A minibinder for a bacterial nucleotidyltransferase family protein, swap by swap

Target, a nucleotidyltransferase family protein from the Terrabacteria group (possibly one domain of it): MAWPNLDPILKPINWAVIGGVATRLYMPERSTDDFDIAVNVADALSVRQRLADNGYAYKGELSIGGSAWQDKTGLDIDVIEGYEQWWPEALAQAQNNRDQQGLPIIPLPYLVLLKLKAGRLVDFGDLGKVLGIADEQMLNQVRSVIAKYSPNDREDLESLIYLGKLEVDNAS

Starting binder, 65 residues: RMNEKKRDAFMRIMRREYRRFKERNGENGSYTAEDFLKDFKKLQKSFFPPEYKEEIMEEAREYMQ

This is the structural model for those sequences.
Amino acid sequence: MAWPNLDPILKPINWAVIGGVATRLYMPERSTDDFDIAVNVADALSVRQRLADNGYAYKGELSIGGSAWQDKTGLDIDVIEGYEQWWPEALAQAQNNRDQQGLPIIPLPYLVLLKLKAGRLVDFGDLGKVLGIADEQMLNQVRSVIAKYSPNDREDLESLIYLGKLEVDNAS
Amino acid sequence: RMNEKKRDAFMRIMRREYRRFKERNGENGSYTAEDFLKDFKKLQKSFFPPEYKEEIMEEAREYMQ
Repeated sequence: MAWPNLDPILKPINWAVIGGVATRLYMPERSTDDFDIAVNVADALSVRQRLADNGYAYKGELSIGGSAWQDKTGLDIDVIEGYEQWWPEALAQAQNNRDQQGLPIIPLPYLVLLKLKAGRLVDFGDLGKVLGIADEQMLNQVRSVIAKYSPNDREDLESLIYLGKLEVDNAS
Repeated sequence: RMNEKKRDAFMRIMRREYRRFKERNGENGSYTAEDFLKDFKKLQKSFFPPEYKEEIMEEAREYMQ
């Protein structure tokens, strides 16, 4: 499925696809109606101005921090304006982490961190799949990021990895 | 009969997700505990054979009381 590439509007500002669309780099693509991206909060005003100047309609503020927009085709776009100290590094890494369409995708360790923070049941399903598919090198990177930025989630992460591996091994 | 380690891991994550849901919905939200339970019912089908459904759902309801 094709999603808008915002590089022409946002470069050289670092940005990344997050949420459901981001999972397609790490697991088989699933249906999603939402296009979520993230930028550093330090870039938020510039990002908002650029979207407005390029025909995006402002729809309001996000309760979690950020802004909602709609493009000319009616596609809703949520822009998360990330304030955590790890956002600059995640967004910089995303520039070299692209899906088949060429969209910059949040690296898996930070996608996992975001989904654990969000705590929705759809996130549980996604987490199981992406963690079950990931190789051990990637899983060690995920463990490292969780240990550094969300250490209270370490046991839950291991439970999710375990469940994900069972699902991939067809343990039904 | 049920793989207890698998069940324990699954229910640990369910309890985490329910606690996070409650933290987000400390006010009147549009997503309710009934919606959570409906979504959880769909999710457990992916992990367990149908004969364990009643047992899994009852454990979830007891936790959510």

The site was a mostly helical surface combining nonpolar residues (L121, F124, L160, Y162, L163) with acidic ones (D153, E155, D156). Here, any residue numbered above 100 is the target's, and the rest are the binder's. The binder's first helix presented K5, K6, A9, F10, R12, I13, R16, E17, R20 and R24, while its second contributed F36, F40, L43 and F47.

All structures were computed, and the effect of each swap was judged from a model's assessment of the interface, with nothing measured in the laboratory. Each step was made on, and compared with, the best design so far, called the template.

The first step, K5L+K42V+E54D, made predicted binding stronger. K5 had rested against target Y162, which the new leucine only grazed, and positions 42 and 54 had no lasting contact before or after. Elsewhere, D39 settled against L121, F10 left F124, R12 lost its salt bridge to E155, and E17 came close to the like-charged D153 and D156. These shifts offered no clear explanation, and no single swap could be credited. All three entered the template.

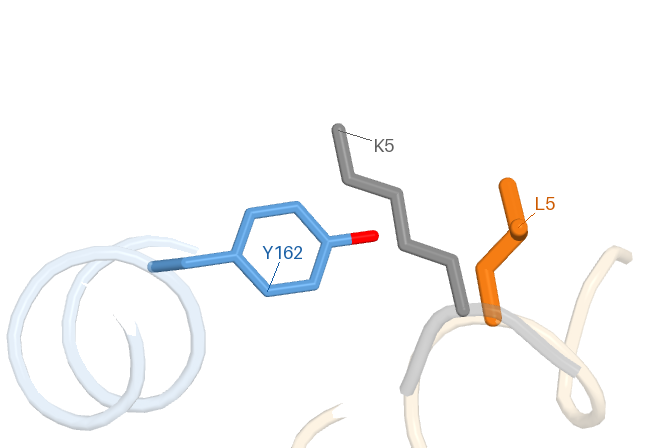
K5L beside target Y162, with the old side chain in gray, the new one in orange and target residues in blue. Each close-up shows one of several predicted models, with close polar atoms joined by dashes; only those that persist from model to model count as bonds in the text.

R16K was predicted to be neutral. In the first helix, R16 had formed salt bridges with E155 and D156. Lysine kept the bridge to D156, exchanged E155 for D153 and hydrogen-bonded to the backbone of N152. With several carboxylates in reach, either positive side chain could apparently find partners. The template kept its arginine.

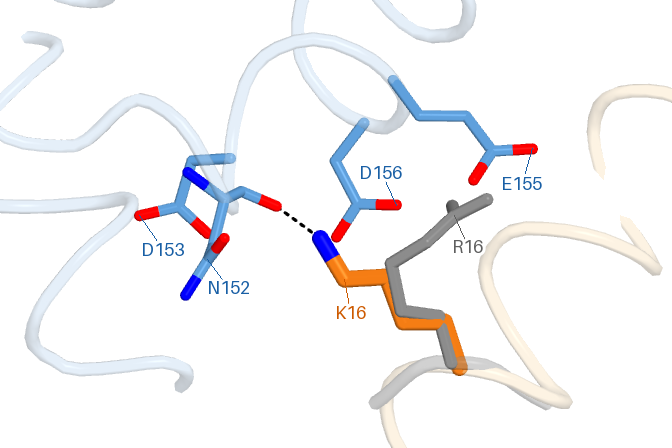
R16K with target N152, D153, E155 and D156.

With I13W+R16H+S46G, predicted binding was much weaker, and the model could not place the binder reliably. I13 had been nestled against F124, S159 and L160, where tryptophan may have been too bulky. Histidine, mostly uncharged at neutral pH, would be a poor substitute in the salt bridges of R16. S46 had only brushed G125 and E167, though glycine could have loosened its helix. Any of these might have contributed.

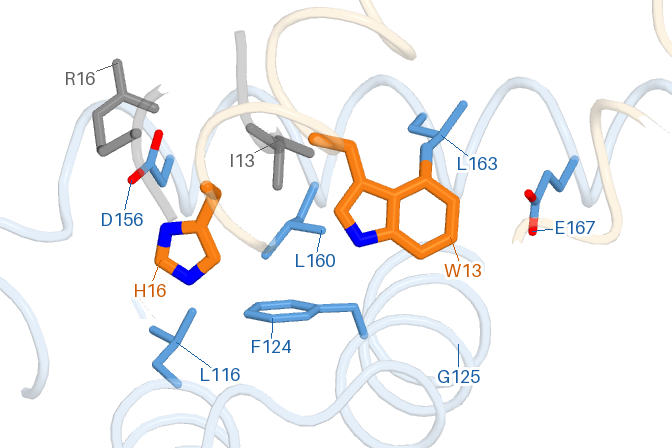
I13W and R16H with target residues including F124, D156, L160 and L163.

S46Q left predicted binding essentially unchanged. The longer glutamine reached from the second helix to hydrogen-bond with E167 and the backbone of G125. Meanwhile, K6 lost its salt bridge to E167, L43 lost contact with L121, and F47 with G125. Gains and losses may have cancelled, a reminder to check the neighbours whenever a new hydrogen bond appears. The swap was not kept.

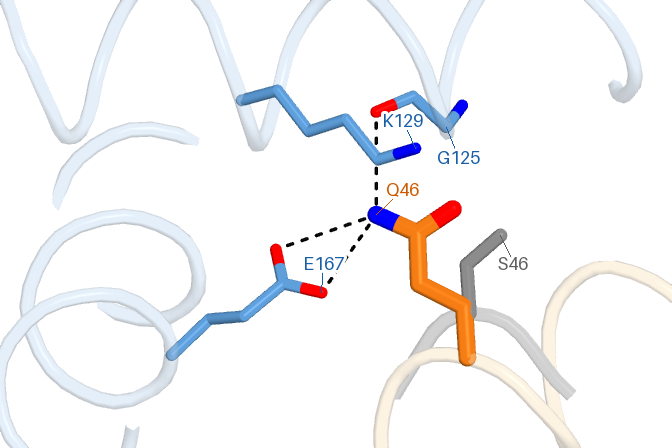
S46Q with target G125, K129 and E167.

I13N was predicted to be strongly deleterious, leaving no dependable model of the complex. Asparagine is not far from isoleucine in size, but it offered a polar amide where hydrocarbon had met F124 and L160. Burying an amide without hydrogen-bond partners is costly, so this lone swap suggested that position 13 needed a nonpolar side chain.

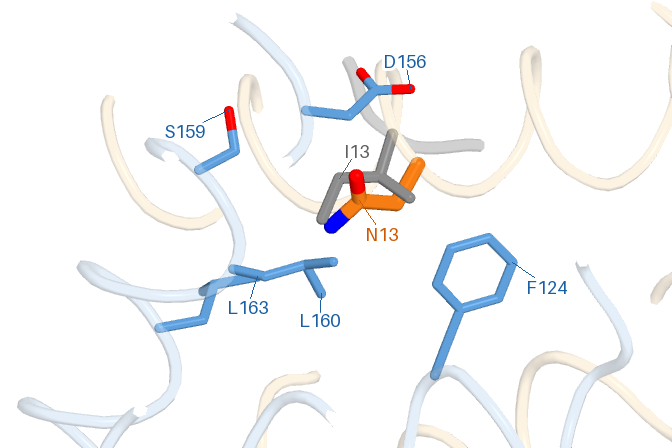
I13N with target F124, D156, S159, L160 and L163.

Predicted binding also fell sharply with F40H, and the binder's placement became uncertain. F40, in the second helix, had lain against L121. Histidine retains a flat ring but is smaller and much more polar, probably making it a poor partner for leucine. It may also have disturbed the packing between the binder's own helices.

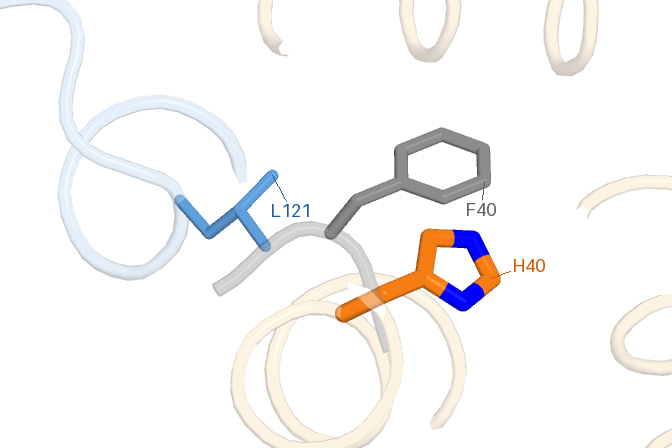
F40H beside target L121.

The next step, F47A, gave far weaker predicted binding and no trustworthy pose. The phenylalanine had covered G125, G128 and L163. Glycines on a helix leave a shallow surface that a broad ring can lie against, and alanine's methyl group presumably could not cover it.

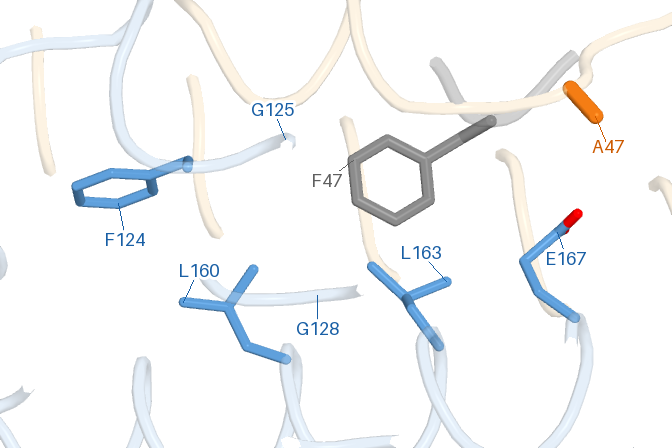
F47A laid onto the earlier design's pose, with target residues including G125, G128 and L163.

I13P+R24Y+F36Q was predicted to be highly deleterious, again without a reliable arrangement of the two chains. Proline lacks the backbone NH that a helix uses for hydrogen bonding, so it could have distorted the first helix where I13 met F124 and L160. Glutamine put a polar group where F36 had touched L121, while R24 had only skimmed K117, A118 and G119. The first two changes were plausible culprits, but their effects could not be separated.

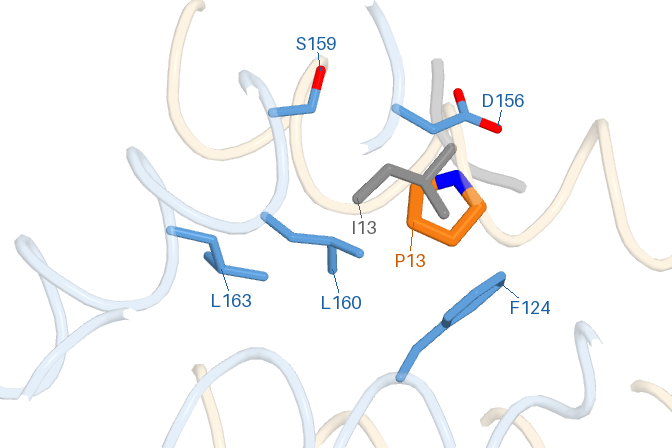
I13P with target F124, D156, S159, L160 and L163.

For L5A+R24K+F40L, predicted binding was much weaker. The contacts changed little: position 5 still grazed Y162, position 24 stayed near K117 and A118, and L40 still met L121. R12 even gained a hydrogen bond to S159, so the contacts did not explain the drop. Together with F40H, the result hinted that phenylalanine's full nonpolar ring mattered at 40, although the other swaps could have been responsible.

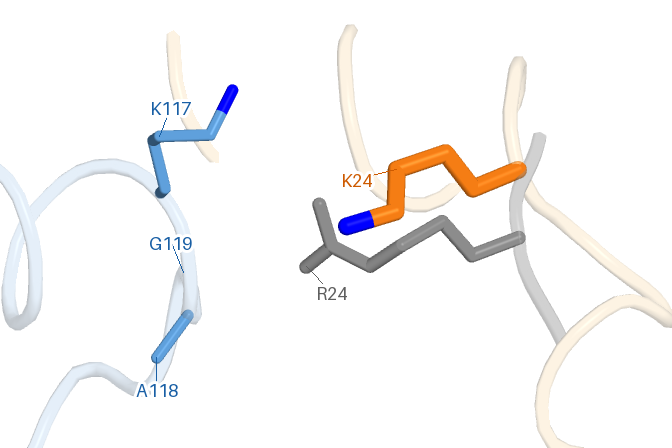
R24K with target K117, A118 and G119.

A9M+E17N+L43Y weakened predicted binding greatly. Methionine extended position 9's contact from Y162 to S159 and L163. Asparagine removed the negative charge at 17 and hydrogen-bonded to D156, and Y43 met L121 and F124 as the leucine had. These changes looked harmless or helpful, but F47 lost contact with G125. The larger side chains at 9 and 43 may have pushed the binder out of its close fit. The template stayed as it was.

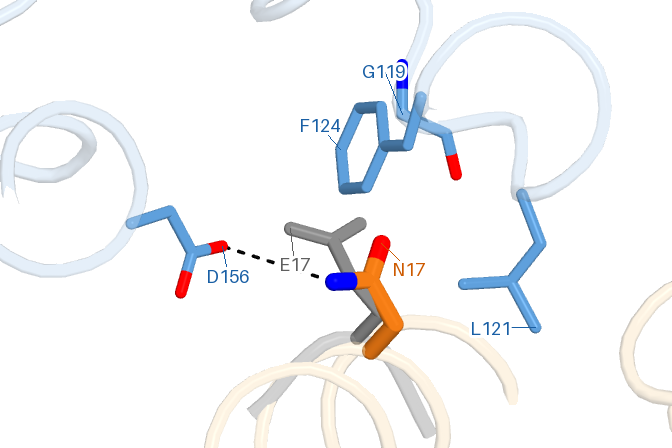
E17N with target G119, L121, F124 and D156.

E17R was predicted to be beneficial. The glutamate had leaned against L121 and F124 while holding its negative charge near D153 and D156. Arginine preserved those nonpolar contacts, formed salt bridges with both aspartates and hydrogen-bonded to the backbone of L116. Repulsion had evidently become attraction, using a side chain whose long stem and charged tip suited this boundary between greasy and acidic surface. R17 joined the template.

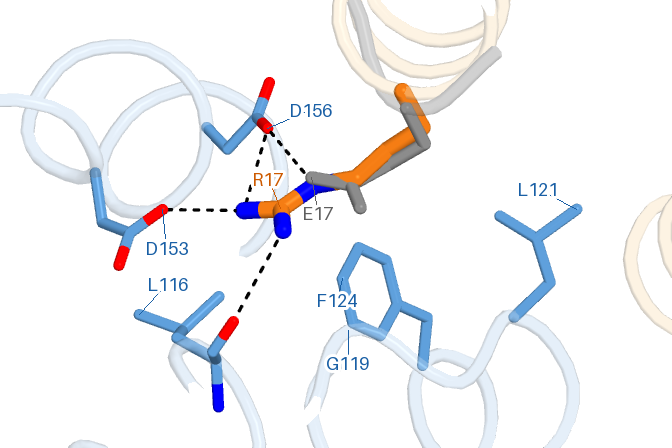
E17R with target L116, G119, L121, F124, D153 and D156.

On this new template, I13R+D39Q+F47M made predicted binding far weaker, and no convincing pose emerged. Although D156 was nearby, arginine at 13 would have brought a large charged group against F124 and L160. Methionine replaced the ring spanning G125, G128, L163 and E167 with a flexible chain, and glutamine altered the contact with L121 and V122. The loss fitted the earlier sensitivity of 13 and 47 without isolating either.

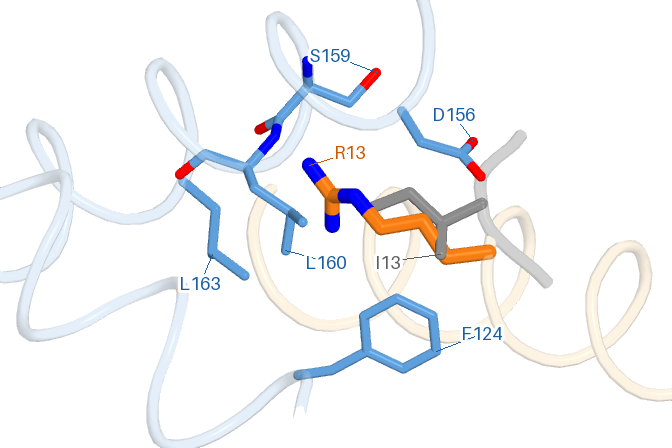
I13R with target F124, D156, S159, L160 and L163.

F10L+M14F+S30P had no appreciable effect on predicted binding. Leucine at 10 maintained the contact with L163, suggesting that a smaller nonpolar residue could serve there. Neither position 14 in the first helix nor position 30 in a loop touched the target consistently, before or after. R16 gained a hydrogen bond to the backbone of E155, but the swaps were not carried forward.

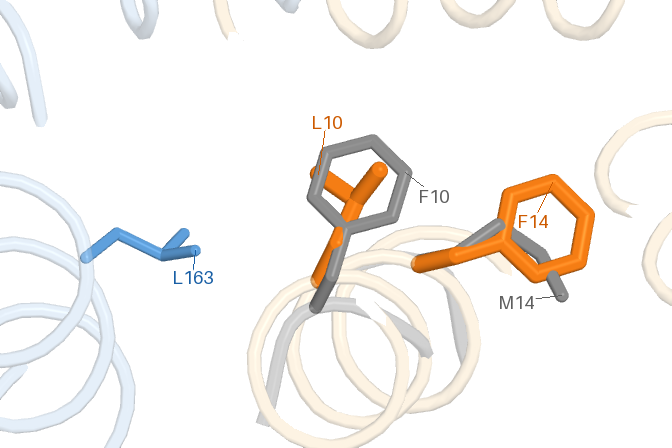
F10L and M14F, with target L163.

Predicted binding was far weaker after A9Y+I13L+L43I. Y9 still touched Y162 and L163, and L13 had the same partners as isoleucine. I43 kept F124 but lost L121, while M14 moved into contact with both. Tyrosine may have crowded position 9, or the altered branching at 13 and 43 may have spoiled the fit. Touching the same residues did not guarantee fitting them equally well.

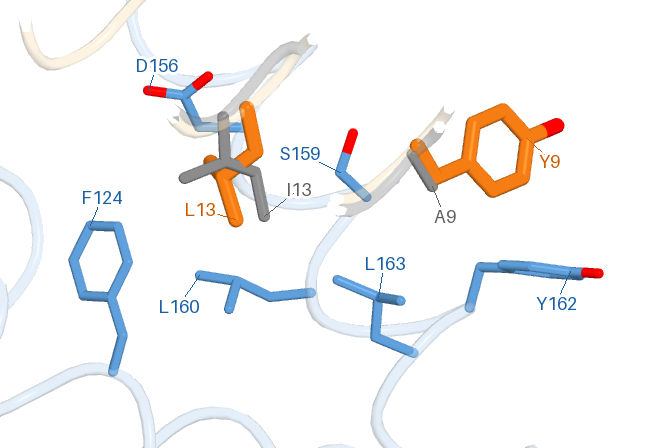
I13L and A9Y with target residues including F124, L160, Y162 and L163.

F36Y+D39G+L43I was predicted to be severely deleterious, and the model no longer settled on a binding position. All three original residues had gathered around L121, with D39 also touching V122 and L43 touching F124. The swaps added a hydroxyl, removed a side chain and moved a branch point closer to the backbone. Together they may have dismantled the pocket around L121 and destabilized the second helix.

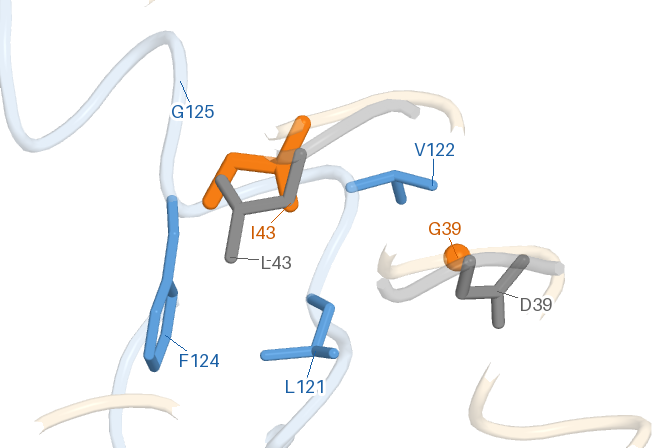
L43I and D39G with target L121, V122, F124 and G125.

F10L+F36Y+D39E likewise gave much weaker predicted binding. L10 now only just reached L163, Y36 still met L121, and E39 retained L121 and V122 while adding a hydrogen bond to the L121 backbone. These contacts gave little account of so large a loss. Because F10L had been tolerated in another combination, suspicion fell more on 36 and 39, though neither was tested alone. The template was retained.

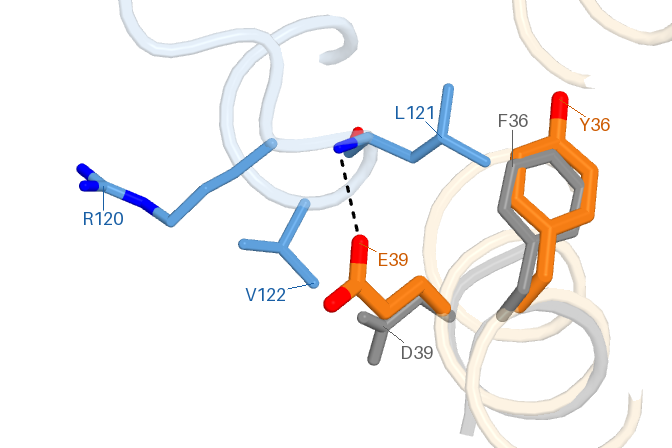
D39E and F36Y with target R120, L121 and V122.

With R12G+M14F+A33S, predicted binding became stronger. R12 had been only marginally in contact with D156, as was the glycine, and positions 14 and 33 made no steady target contact in either form. The interface therefore did not explain the gain. A change in the binder's internal packing was possible, but M14F had already appeared in a neutral combination, and no swap could be singled out. All three passed into the template.

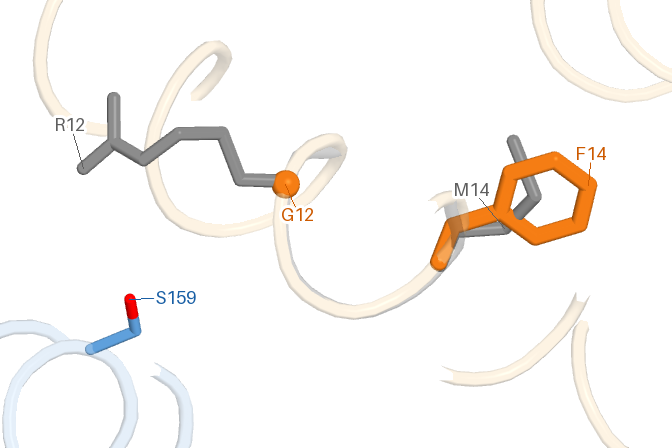
R12G and M14F, with target S159.

F10W+I13K+R16Q was predicted to be very deleterious, with the binder's position left unresolved. Tryptophan added bulk where F10 had met L163, and lysine placed a charge where I13 had met F124 and L160. Glutamine could not reproduce the salt bridge from R16 to D156. Each could plausibly have hurt, and none was kept.

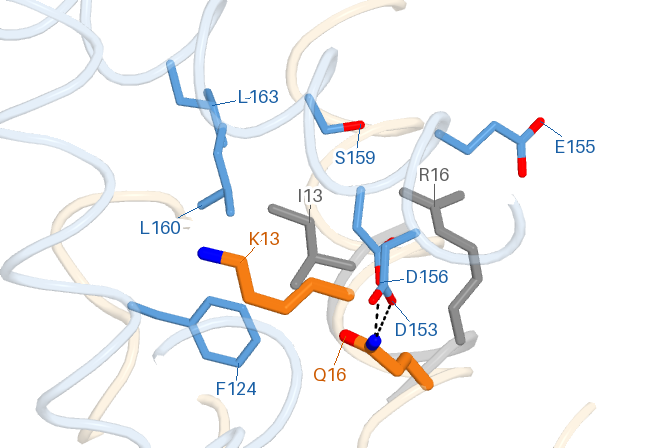
I13K and R16Q with target residues including F124, D153, E155, D156 and L160.

The best design overall thus carried K5L+R12G+M14F+E17R+A33S+K42V+E54D. Its interface was modelled with confidence, and its predicted binding was far stronger than that of the starting binder.

Final binder: RMNELKRDAFMGIFRRRYRRFKERNGENGSYTSEDFLKDFKVLQKSFFPPEYKDEIMEEAREYMQ

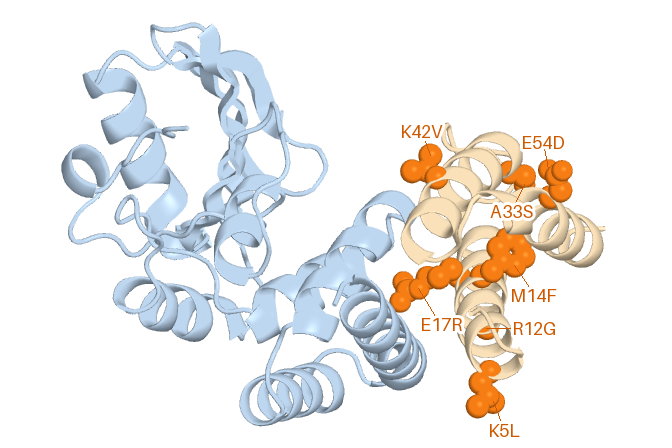
The final complex, with the target in pale blue, the binder in pale orange and side chains that differ from the start as orange spheres.

The predictions favored a close-fitting nonpolar core: isoleucine at 13 against F124 and L160, phenylalanine at 40 against L121, and phenylalanine at 47 over G125, G128 and L163. Single swaps to polar residues at 13 and 40, or to alanine at 47, each caused a large predicted loss. F36, D39 and L43 around L121 and a small residue at 9 also seemed worth preserving, although that evidence came only from combined swaps. Position 10 appeared to accept phenylalanine or leucine against L163.

Beside this core, the predictions favored positive charge facing D153, E155 and D156, with arginine at 17 and either arginine or lysine at 16. In the final model, R20 added a salt bridge to D153 and K6 one to E167. The main things to avoid were negative charge beside the acidic patch, polar groups in the core and changes to the core's size or shape, since extra hydrogen bonds did not by themselves bring stronger predicted binding.